# Refining a minibinder against a BclA C-terminal domain-containing protein

The starting design is a 90-residue minibinder that lays its sixth strand alongside a strand of its target, a BclA C-terminal domain-containing protein from Bacillaceae.

Target sequence: MILSGTDIPLPNDQQLNNVNVNGGSTTFTVQQSGTYELEYHVYLTTPLLVNSRIMLNGTELPDSVIVPVTAMDHLTKKATVNLNAGDTLSLQLYNLLGVAILTPGDPTKVTSLSITKK

Starting design: GKYDPDLYTDKDGTIIVQITYYPNEDDEDDDDEDTQYFVVKIDKNGKATVKKADDASEYDNYYYDVPAQVAVALPDLGLTIVVSAKPKNN

Backbone model:
Amino acid sequence: MILSGTDIPLPNDQQLNNVNVNGGSTTFTVQQSGTYELEYHVYLTTPLLVNSRIMLNGTELPDSVIVPVTAMDHLTKKATVNLNAGDTLSLQLYNLLGVAILTPGDPTKVTSLSITKK
Amino acid sequence: GKYDPDLYTDKDGTIIVQITYYPNEDDEDDDDEDTQYFVVKIDKNGKATVKKADDASEYDNYYYDVPAQVAVALPDLGLTIVVSAKPKNN
């Protein structure tokens, strides 16, 4: 059994166009149907062996998954997906044992989820 | 600066993260008077509290029943942390 993932709060630097966010800034709801390019960056203060993914309506989006073979301090991936209005997206880390700290205070290393309608 | 987290759990299932902060990342000596210690307690609902400590934590390095990963923003520290532990087996 794979460990369950944890949705990452992304409260800073939000530029939301037709996307609603929940109170915890973990879950983003698209308001328009269409084809989307999703891109995320996870920056960690130290290299860790950890997996990342985007969840679509609570289910893993396969094209978004990173399962590294070595410890990394930056995980990034793009995925193209057709979404319907009302679909939810979240960014997760999973299969982590211990603590990951997202890099603070560096504007070039901001953990982010970009949601772009094509 | 450099952050060095240590993960603990207590008997009640509270997740405890001690964060040791080294303002000068070239010097990780515990004798450095600039070293800061923070204790983050995360309850079962995912709510975090942060307390500055005078010294390193006395908690044991045990991983207990953590049913899911917890990700929390710590605005007082300007950090976001993600915590996971392997479920305890009988």
């Amino acid at each position: 059994m794979i460990l369950s993932g944890t949705d990452i709060p992304l409260p800073n630097d939000q530029q939301l166009n037709n996307v609603n966010v929940n109170g915890g800034s973990t879950t983003f709801t698209v308001q328009q149907s269409g084809t989307y390019e999703l891109e995320y960056h996870v920056y960690l203060t130290t290299p860790l062996l950890v997996n990342s993914r985007i969840m679509l309506n609570g289910t893993e989006l396969p094209d978004s998954v990173i399962v590294p073979v070595t410890a990394m301090d930056h995980l990034t991936k793009k995925a193209t997906v057709n979404l319907n209005a009302g679909d939810t997206l979240s960014l997760q880390l999973y299969n982590l044992l211990g603590v990951a700290i997202l890099t603070p205070g560096d504007p070039t290393k901001v953990t982010s989820l970009s949601i772009t309608k094509k | 600066g450099k952050y060095d987290p240590d993960l603990y759990t207590d008997k009640d299932g509270t997740i405890i993260v001690q964060i040791t902060y080294y303002p000068n990342e070239d010097d990780e000596d515990d004798d450095d008077e600039d070293t800061q210690y923070f204790v983050v307690k995360i309850d079962k609902n995912g709510k975090a509290t942060v307390k500055k400590a005078d010294d390193a934590s006395e908690y044991d390095n045990y991983y207990y029943d953590v049913p899911a990963q917890v990700a929390v923003a710590l605005p007082d520290l300007g950090l976001t942390i993600v915590v996971s532990a392997k479920p305890k087996n009988n």

Every structure and binding outcome described here is computed rather than measured.

Binder residues Thr80, Val82 and Ser84 form backbone hydrogen bonds with target Leu102, Ala100 and Gly98, respectively. On one face of the paired strands, binder Tyr3, Pro5, Leu7, Val17, Ile19, Leu79, Ile81 and Val83 gather around target Val99, Ile101 and Pro104. On the other, binder Gln69, Ala71 and Val82 meet target Thr6.

## Step 1: Ser84Gly

Binder Ser84 rests against target Leu96 and hydrogen-bonds to its backbone. The change to glycine is predicted to make the design bind better, and it is carried forward.

Gly84 gives up those contacts but keeps the backbone bond to target Gly98. Binder Val82 now reaches target Leu102, and binder Val83 trades packing against target Val99 for a backbone hydrogen bond to target Thr6. Glycine's flexibility may let the strand settle more comfortably.

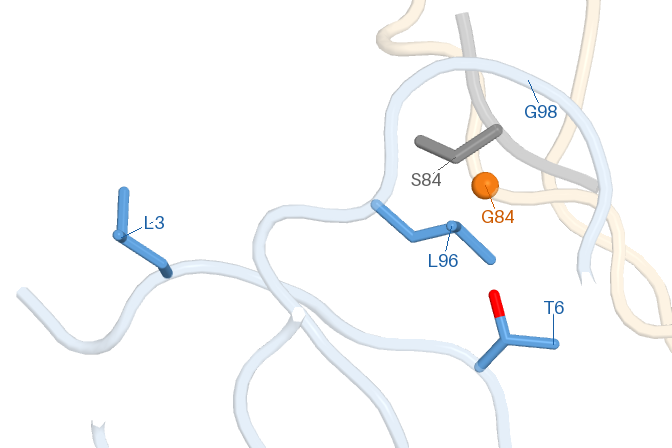
Ser84Gly, with the old side chain in gray, the new residue in orange, and target Leu3, Thr6, Leu96 and Gly98 in blue. Dashes in these pictures mark polar contacts in a single prediction; the description keeps to bonds found in a majority of the models.

## Step 2: Val82Ala/Ala85Ile

Binder Val82 touches target Thr6, Leu93, Leu96 and Leu102, while binder Ala85 only grazes target Leu96 and Gly98. Changing both is expected to leave affinity about the same, and the pair is not kept.

Ala82 retains only its backbone bond, and Ile85 gains one with target Leu96. A loss at one position may offset a gain at the other.

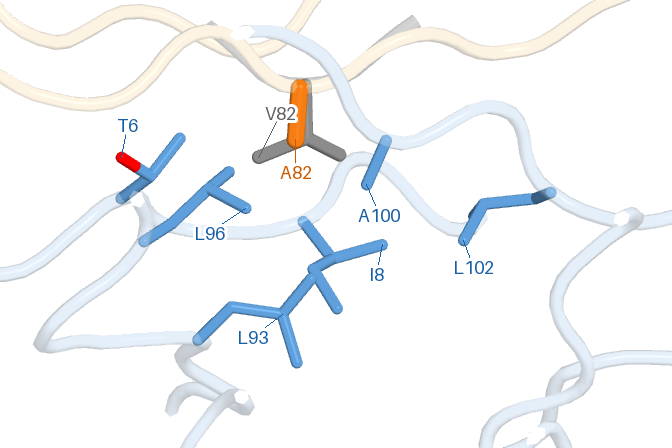
Val82Ala among target Thr6, Leu93, Leu96 and Leu102.

## Step 3: Ala73Met/Val82Phe

Binder Ala73, in strand 5, touches target Pro11, and binder Val82 still faces target Thr6 and the nearby leucines. With both changed, predicted binding improves, giving a new best design so far.

Met73 lies against target Pro9. Phe82 adds target Ile8 and Ala100 to its packing partners while leaving Leu96. The ring plausibly fills this largely hydrophobic patch better, though the step does not separate the two changes.

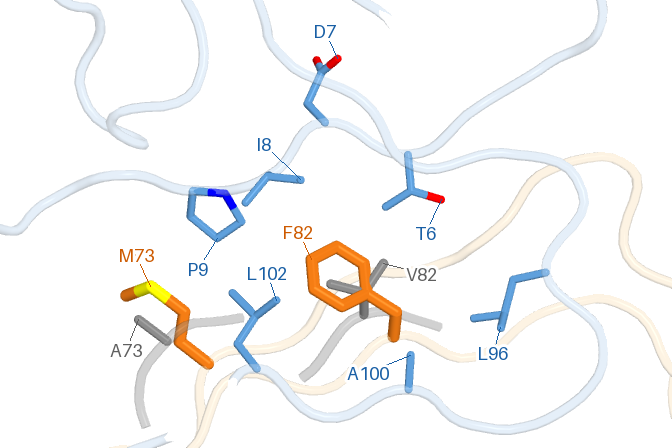
Val82Phe and Ala73Met with target Thr6, Ile8, Pro9, Ala100 and Leu102.

## Step 4: Leu7Phe/Gln69Ser/Phe82Lys/Ala85Pro

In the binder, Leu7 touches target Gly98 and Val99, Gln69 hydrogen-bonds to target Thr6, Phe82 covers the hydrophobic patch, and Ala85 pairs with the backbone of target Leu96. Predicted binding after these changes is far worse than that of the best design so far, and they are discarded.

The variant cannot be placed reliably on the target. Lysine may bring a charge into nonpolar surroundings, and proline lacks the amide hydrogen used in strand pairing, but no single change can be blamed.

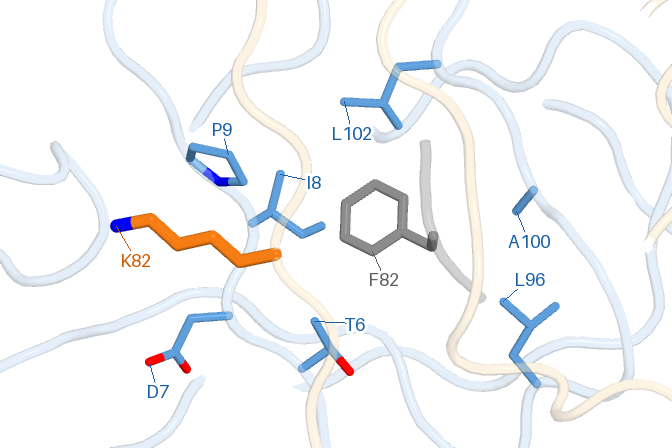
Phe82Lys, laid onto the earlier design's pose, near target Thr6, Ile8 and Leu102.

## Step 5: Leu79Lys

Binder Leu79, early in strand 6, sits against target Ile101 and Pro104. When the lysine variant is compared with the best design so far, the predicted advantage lies heavily with the latter, so leucine stays.

No dependable bound arrangement emerges. These nonpolar target residues offer nothing to compensate a charge, which probably makes lysine a poor substitute.

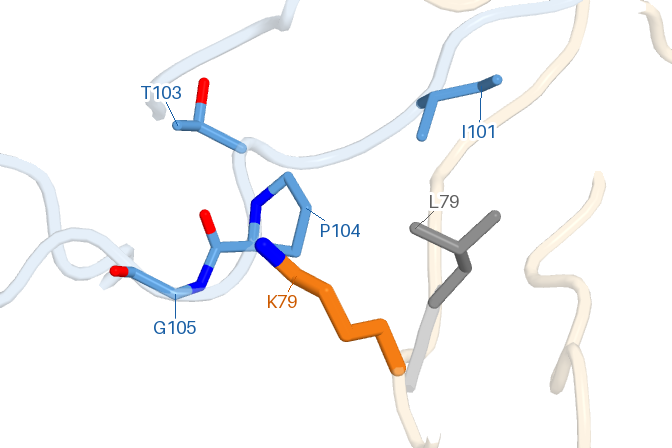
Leu79Lys, superimposed on the earlier pose, beside target Ile101 and Pro104.

## Step 6: Leu7Gln/Gln69Met

Binder Leu7, in strand 1, covers target Gly98 and Val99, and binder Gln69, in strand 5, hydrogen-bonds to target Thr6. Together the changes make little difference to predicted binding and are not adopted.

Gln7 keeps only a faint contact, while Met69 packs against target Thr6, Leu93, Tyr94 and Leu96, and binder Val83 regains target Val99. The effects may cancel, or both positions may be tolerant.

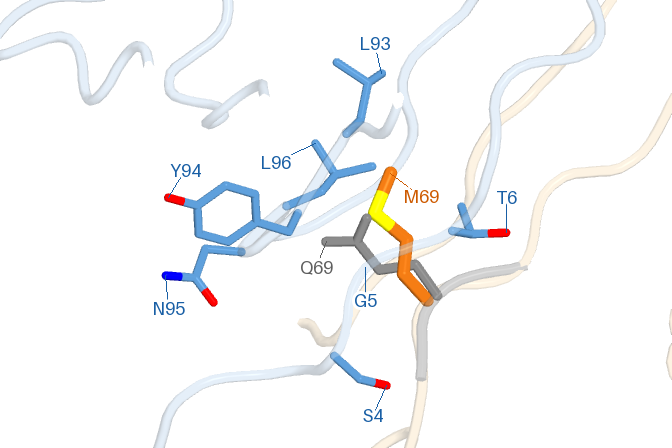
Gln69Met with target Thr6, Leu93, Tyr94 and Leu96.

## Step 7: Gln69Gly/Thr80Ile/Ile81Val/Gly84Met

In the binder, Gln69 bonds to target Thr6, Thr80 touches target Pro9 and Leu102, Ile81 meets target Ile101, and Gly84 pairs with target Gly98. The combined changes are expected to lower affinity sharply, and none is kept.

The new contacts are uncertain. Methionine may crowd a site where removing the side chain helps, but the other changes could also contribute.

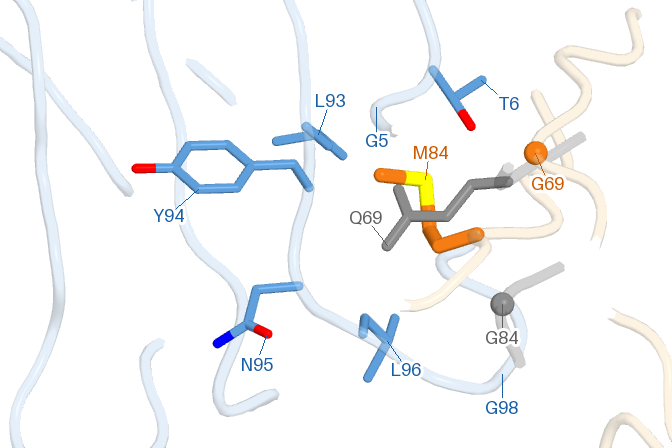
Gly84Met and Gln69Gly near target Thr6, Leu93, Leu96 and Gly98.

## Step 8: Ile81Val

Binder Ile81, which leans on target Ile101, is now shortened on its own. Predicted binding holds steady, and the design retains isoleucine.

Val81 touches the same target residue, so a slightly smaller β-branched side chain appears sufficient. This change alone is therefore unlikely to explain the loss in step 7.

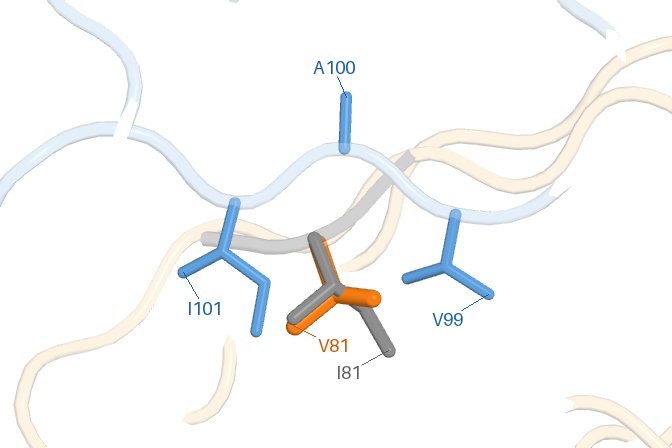
Ile81Val opposite target Val99, Ala100 and Ile101.

## Step 9: Tyr3Glu

Binder Tyr3, in strand 1, lies against target Pro104. With glutamate here, computed binding is much weaker than that of the best design so far, and the change is dropped.

The prediction finds no convincing position for the binder. Aromatic rings often stack well on proline, and glutamate probably cannot replace that broad surface.

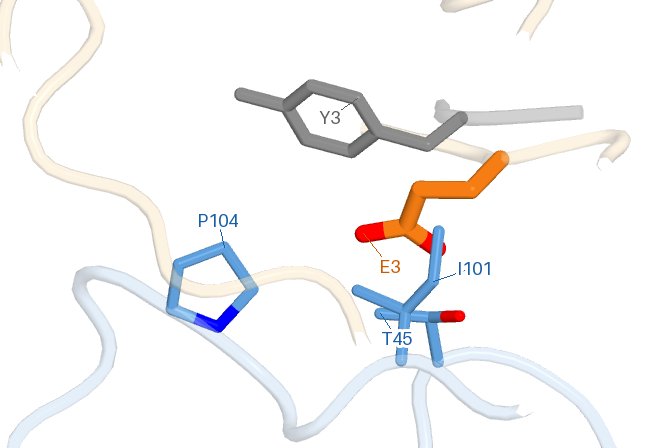
Tyr3Glu, laid onto the earlier pose, with target Thr45, Ile101 and Pro104.

## Step 10: Gly78Phe/Ala85Met

At opposite ends of binder strand 6, Gly78 brushes target Pro104 and Ala85 forms a backbone bond with target Leu96. The computed comparison strongly favors the best design so far, and the pair is set aside.

No trustworthy complex is available to show why. Position 78 may need glycine's small size or flexibility, or methionine may fit poorly at 85.

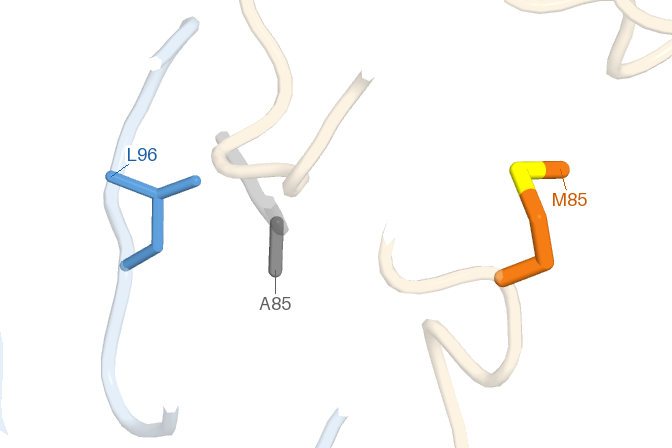
Ala85Met, overlaid on the earlier pose, next to target Leu96.

## Step 11: Tyr3Asn

Binder Tyr3, resting on target Pro104, now gives way to a neutral polar residue. The change is predicted to make the design bind far worse, so tyrosine stays.

Again the binder's placement is unresolved. Since asparagine and glutamate both fare badly, loss of the ring is a likelier explanation than charge alone.

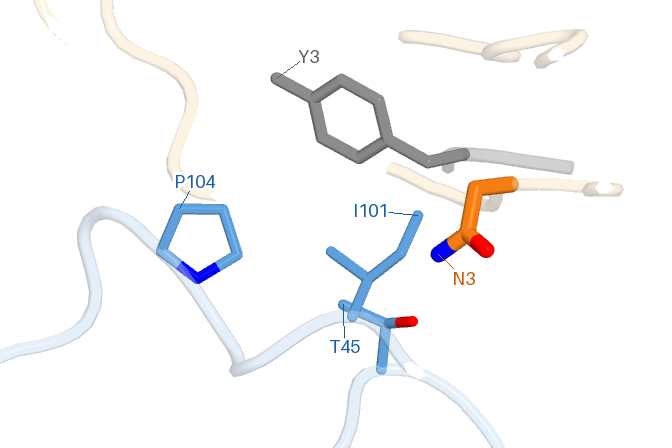
Tyr3Asn, laid onto the earlier pose, with target Thr45, Ile101 and Pro104.

## Step 12: Ile81Tyr

Binder Ile81 contacts target Ile101 across the paired strands. Tyrosine in its place is expected to lower affinity greatly and is not kept.

Its contacts cannot be assigned with confidence. Given that valine is tolerated, the site probably suits a compact aliphatic group and lacks room for a large ring bearing a hydroxyl.

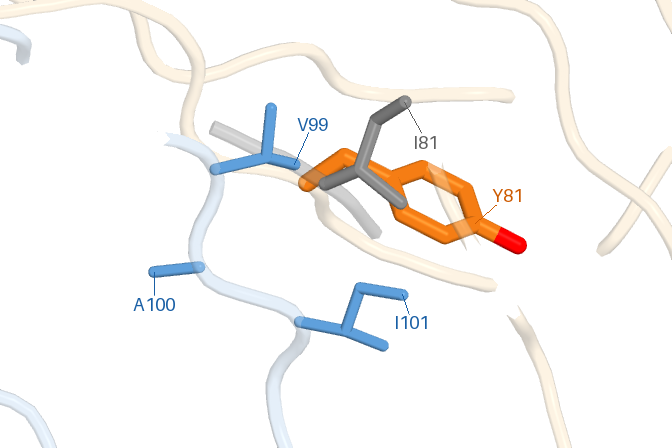
Ile81Tyr opposite target Val99, Ala100 and Ile101.

## Step 13: Pro5Val/Phe82Ala

Binder Pro5 touches target Val99 and Ile101, while binder Phe82 contacts target Thr6, Ile8, Leu93, Ala100 and Leu102. With both replaced, predicted binding deteriorates severely, and the pair is discarded.

Val5 keeps proline's partners, whereas Ala82 holds only the backbone bond to target Ala100. Lost packing at 82 is the likelier cause, although the contacts of binder Tyr3, Leu79 and Thr80 also shift. Alanine's milder showing in step 2 may reflect its replacing the smaller valine there, in company with Ile85.

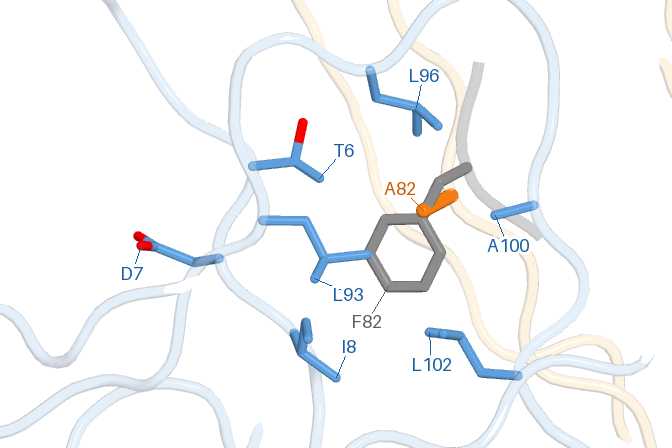
Phe82Ala among target Thr6, Ile8, Leu93, Ala100 and Leu102.

## Step 14: Phe82Thr

Binder Phe82, seated among target Ile8, Leu93 and Leu102, is now changed alone. Modelled binding with threonine falls far below that of the best design so far, and phenylalanine remains.

The variant has no well-defined docking position. This isolates the importance of residue 82: a small, partly polar side chain probably covers the hydrophobic patch too poorly.

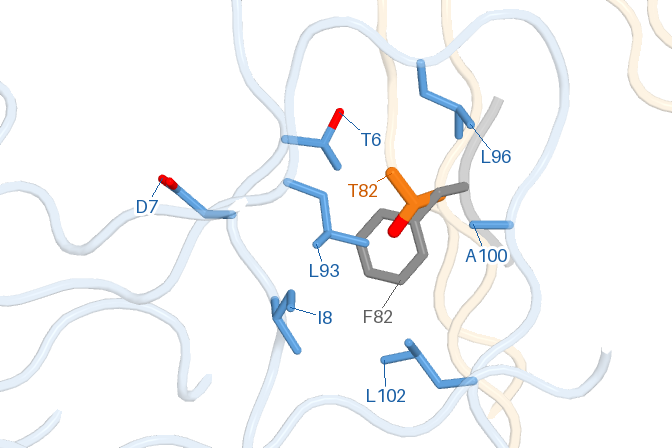
Phe82Thr among target Thr6, Ile8, Leu93, Ala100 and Leu102.

## Step 15: Ala85Ile

Binder Ala85 shares a backbone hydrogen bond with target Leu96. Against the best design so far, the predicted advantage goes to the isoleucine variant, which is carried forward.

Ile85 only skims target Leu96, without that bond, so the contacts do not explain the gain. Isoleucine's preference for β-strands may help stabilize strand 6.

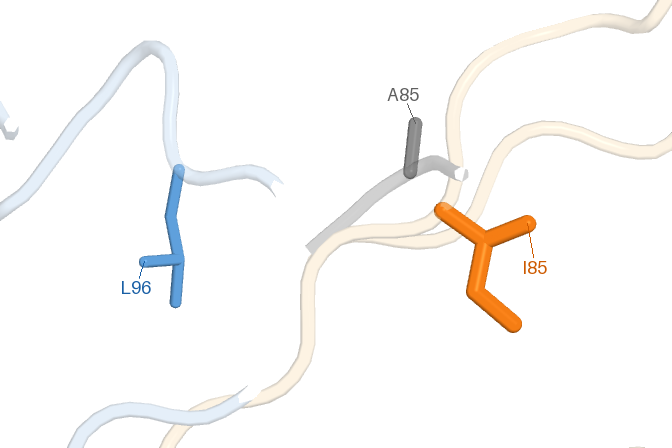
Ala85Ile beside target Leu96.

## Step 16: Asp55Lys/Ser57Val/Ala68Arg/Met73Glu

Binder loop residues Asp55 and Ser57, like Ala68 in strand 5, make no lasting contact with the target. Binder Met73 touches target Pro9 and Pro11. Together the changes are predicted to make the design bind better, and all are kept.

Glu73 touches only target Pro9, and the other new residues still lack steady contacts. The interface offers no clear explanation. Altered charge distribution or folding could matter, but no change can be credited individually.

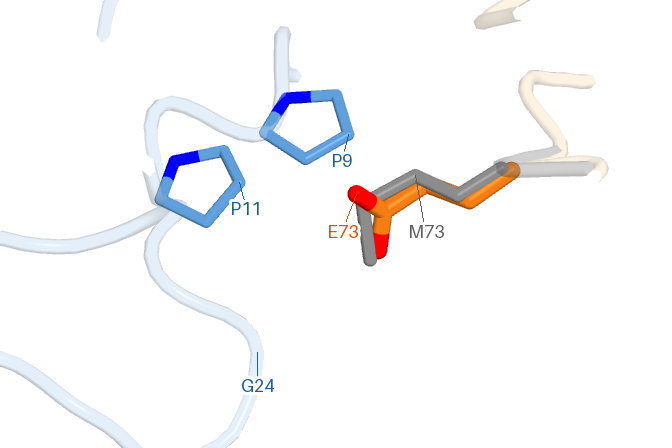
Met73Glu with target Pro9, Pro11 and Gly24.

## Step 17: Val70Pro/Lys86Ser

Binder Val70, in strand 5, scarcely reaches target Thr6, while binder loop residue Lys86 rests on target Leu97. The pair of changes is expected to leave affinity essentially intact and is not adopted.

Pro70 remains marginal, and Ser86 loses the contact. Binder Arg68 gains packing against target Ser4 and a hydrogen bond to the backbone of target Gly5, while binder Ala71 shifts from target Thr6 to Pro9. These exchanges may balance.

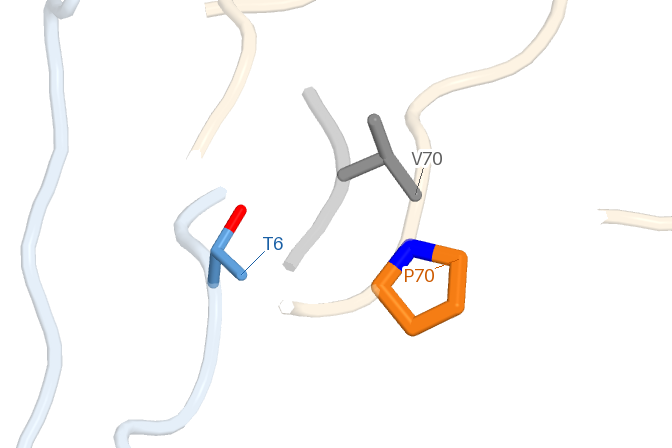
Val70Pro near target Thr6.

## The resulting design

The best design overall comes from step 16. Relative to the start it carries Asp55Lys/Ser57Val/Ala68Arg/Ala73Glu/Val82Phe/Ser84Gly/Ala85Ile, and it is predicted to bind far better, with a confidently modelled interface.

Final sequence: GKYDPDLYTDKDGTIIVQITYYPNEDDEDDDDEDTQYFVVKIDKNGKATVKKADKAVEYDNYYYDVPRQVAVELPDLGLTIFVGIKPKNN

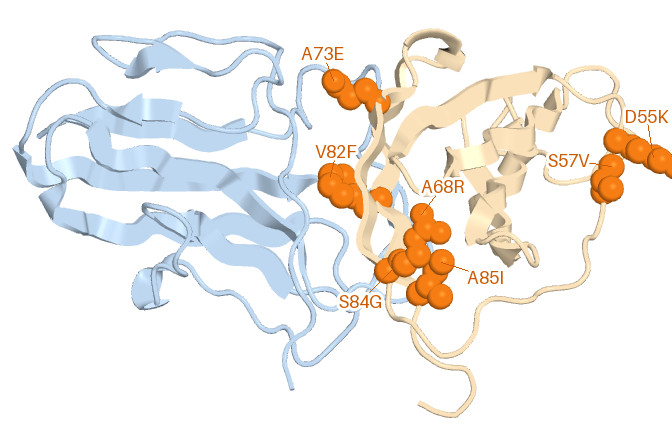
The final complex, with the target in pale blue, the binder in pale orange, and side chains that differ from the start as orange spheres.

## What this target wants from a binder

The predictions favor a binder strand whose positions 80, 82 and 84 pair with the backbone of target Leu102, Ala100 and Gly98, with hydrophobic packing on both faces. On one face they favor phenylalanine at 82, covering target Thr6, Ile8, Pro9, Leu93, Ala100 and Leu102. On the other, around target Ile101 and Pro104, they favor tyrosine at 3, leucine at 79, and isoleucine or valine at 81. Glycine at 84 and isoleucine at 85 each improve predicted binding, perhaps through the shape of the strand.

The predictions argue against replacing the binder's ring at 3 with glutamate or asparagine, introducing lysine at 79, enlarging 81 to tyrosine, or giving up the ring at 82 for a small polar side chain.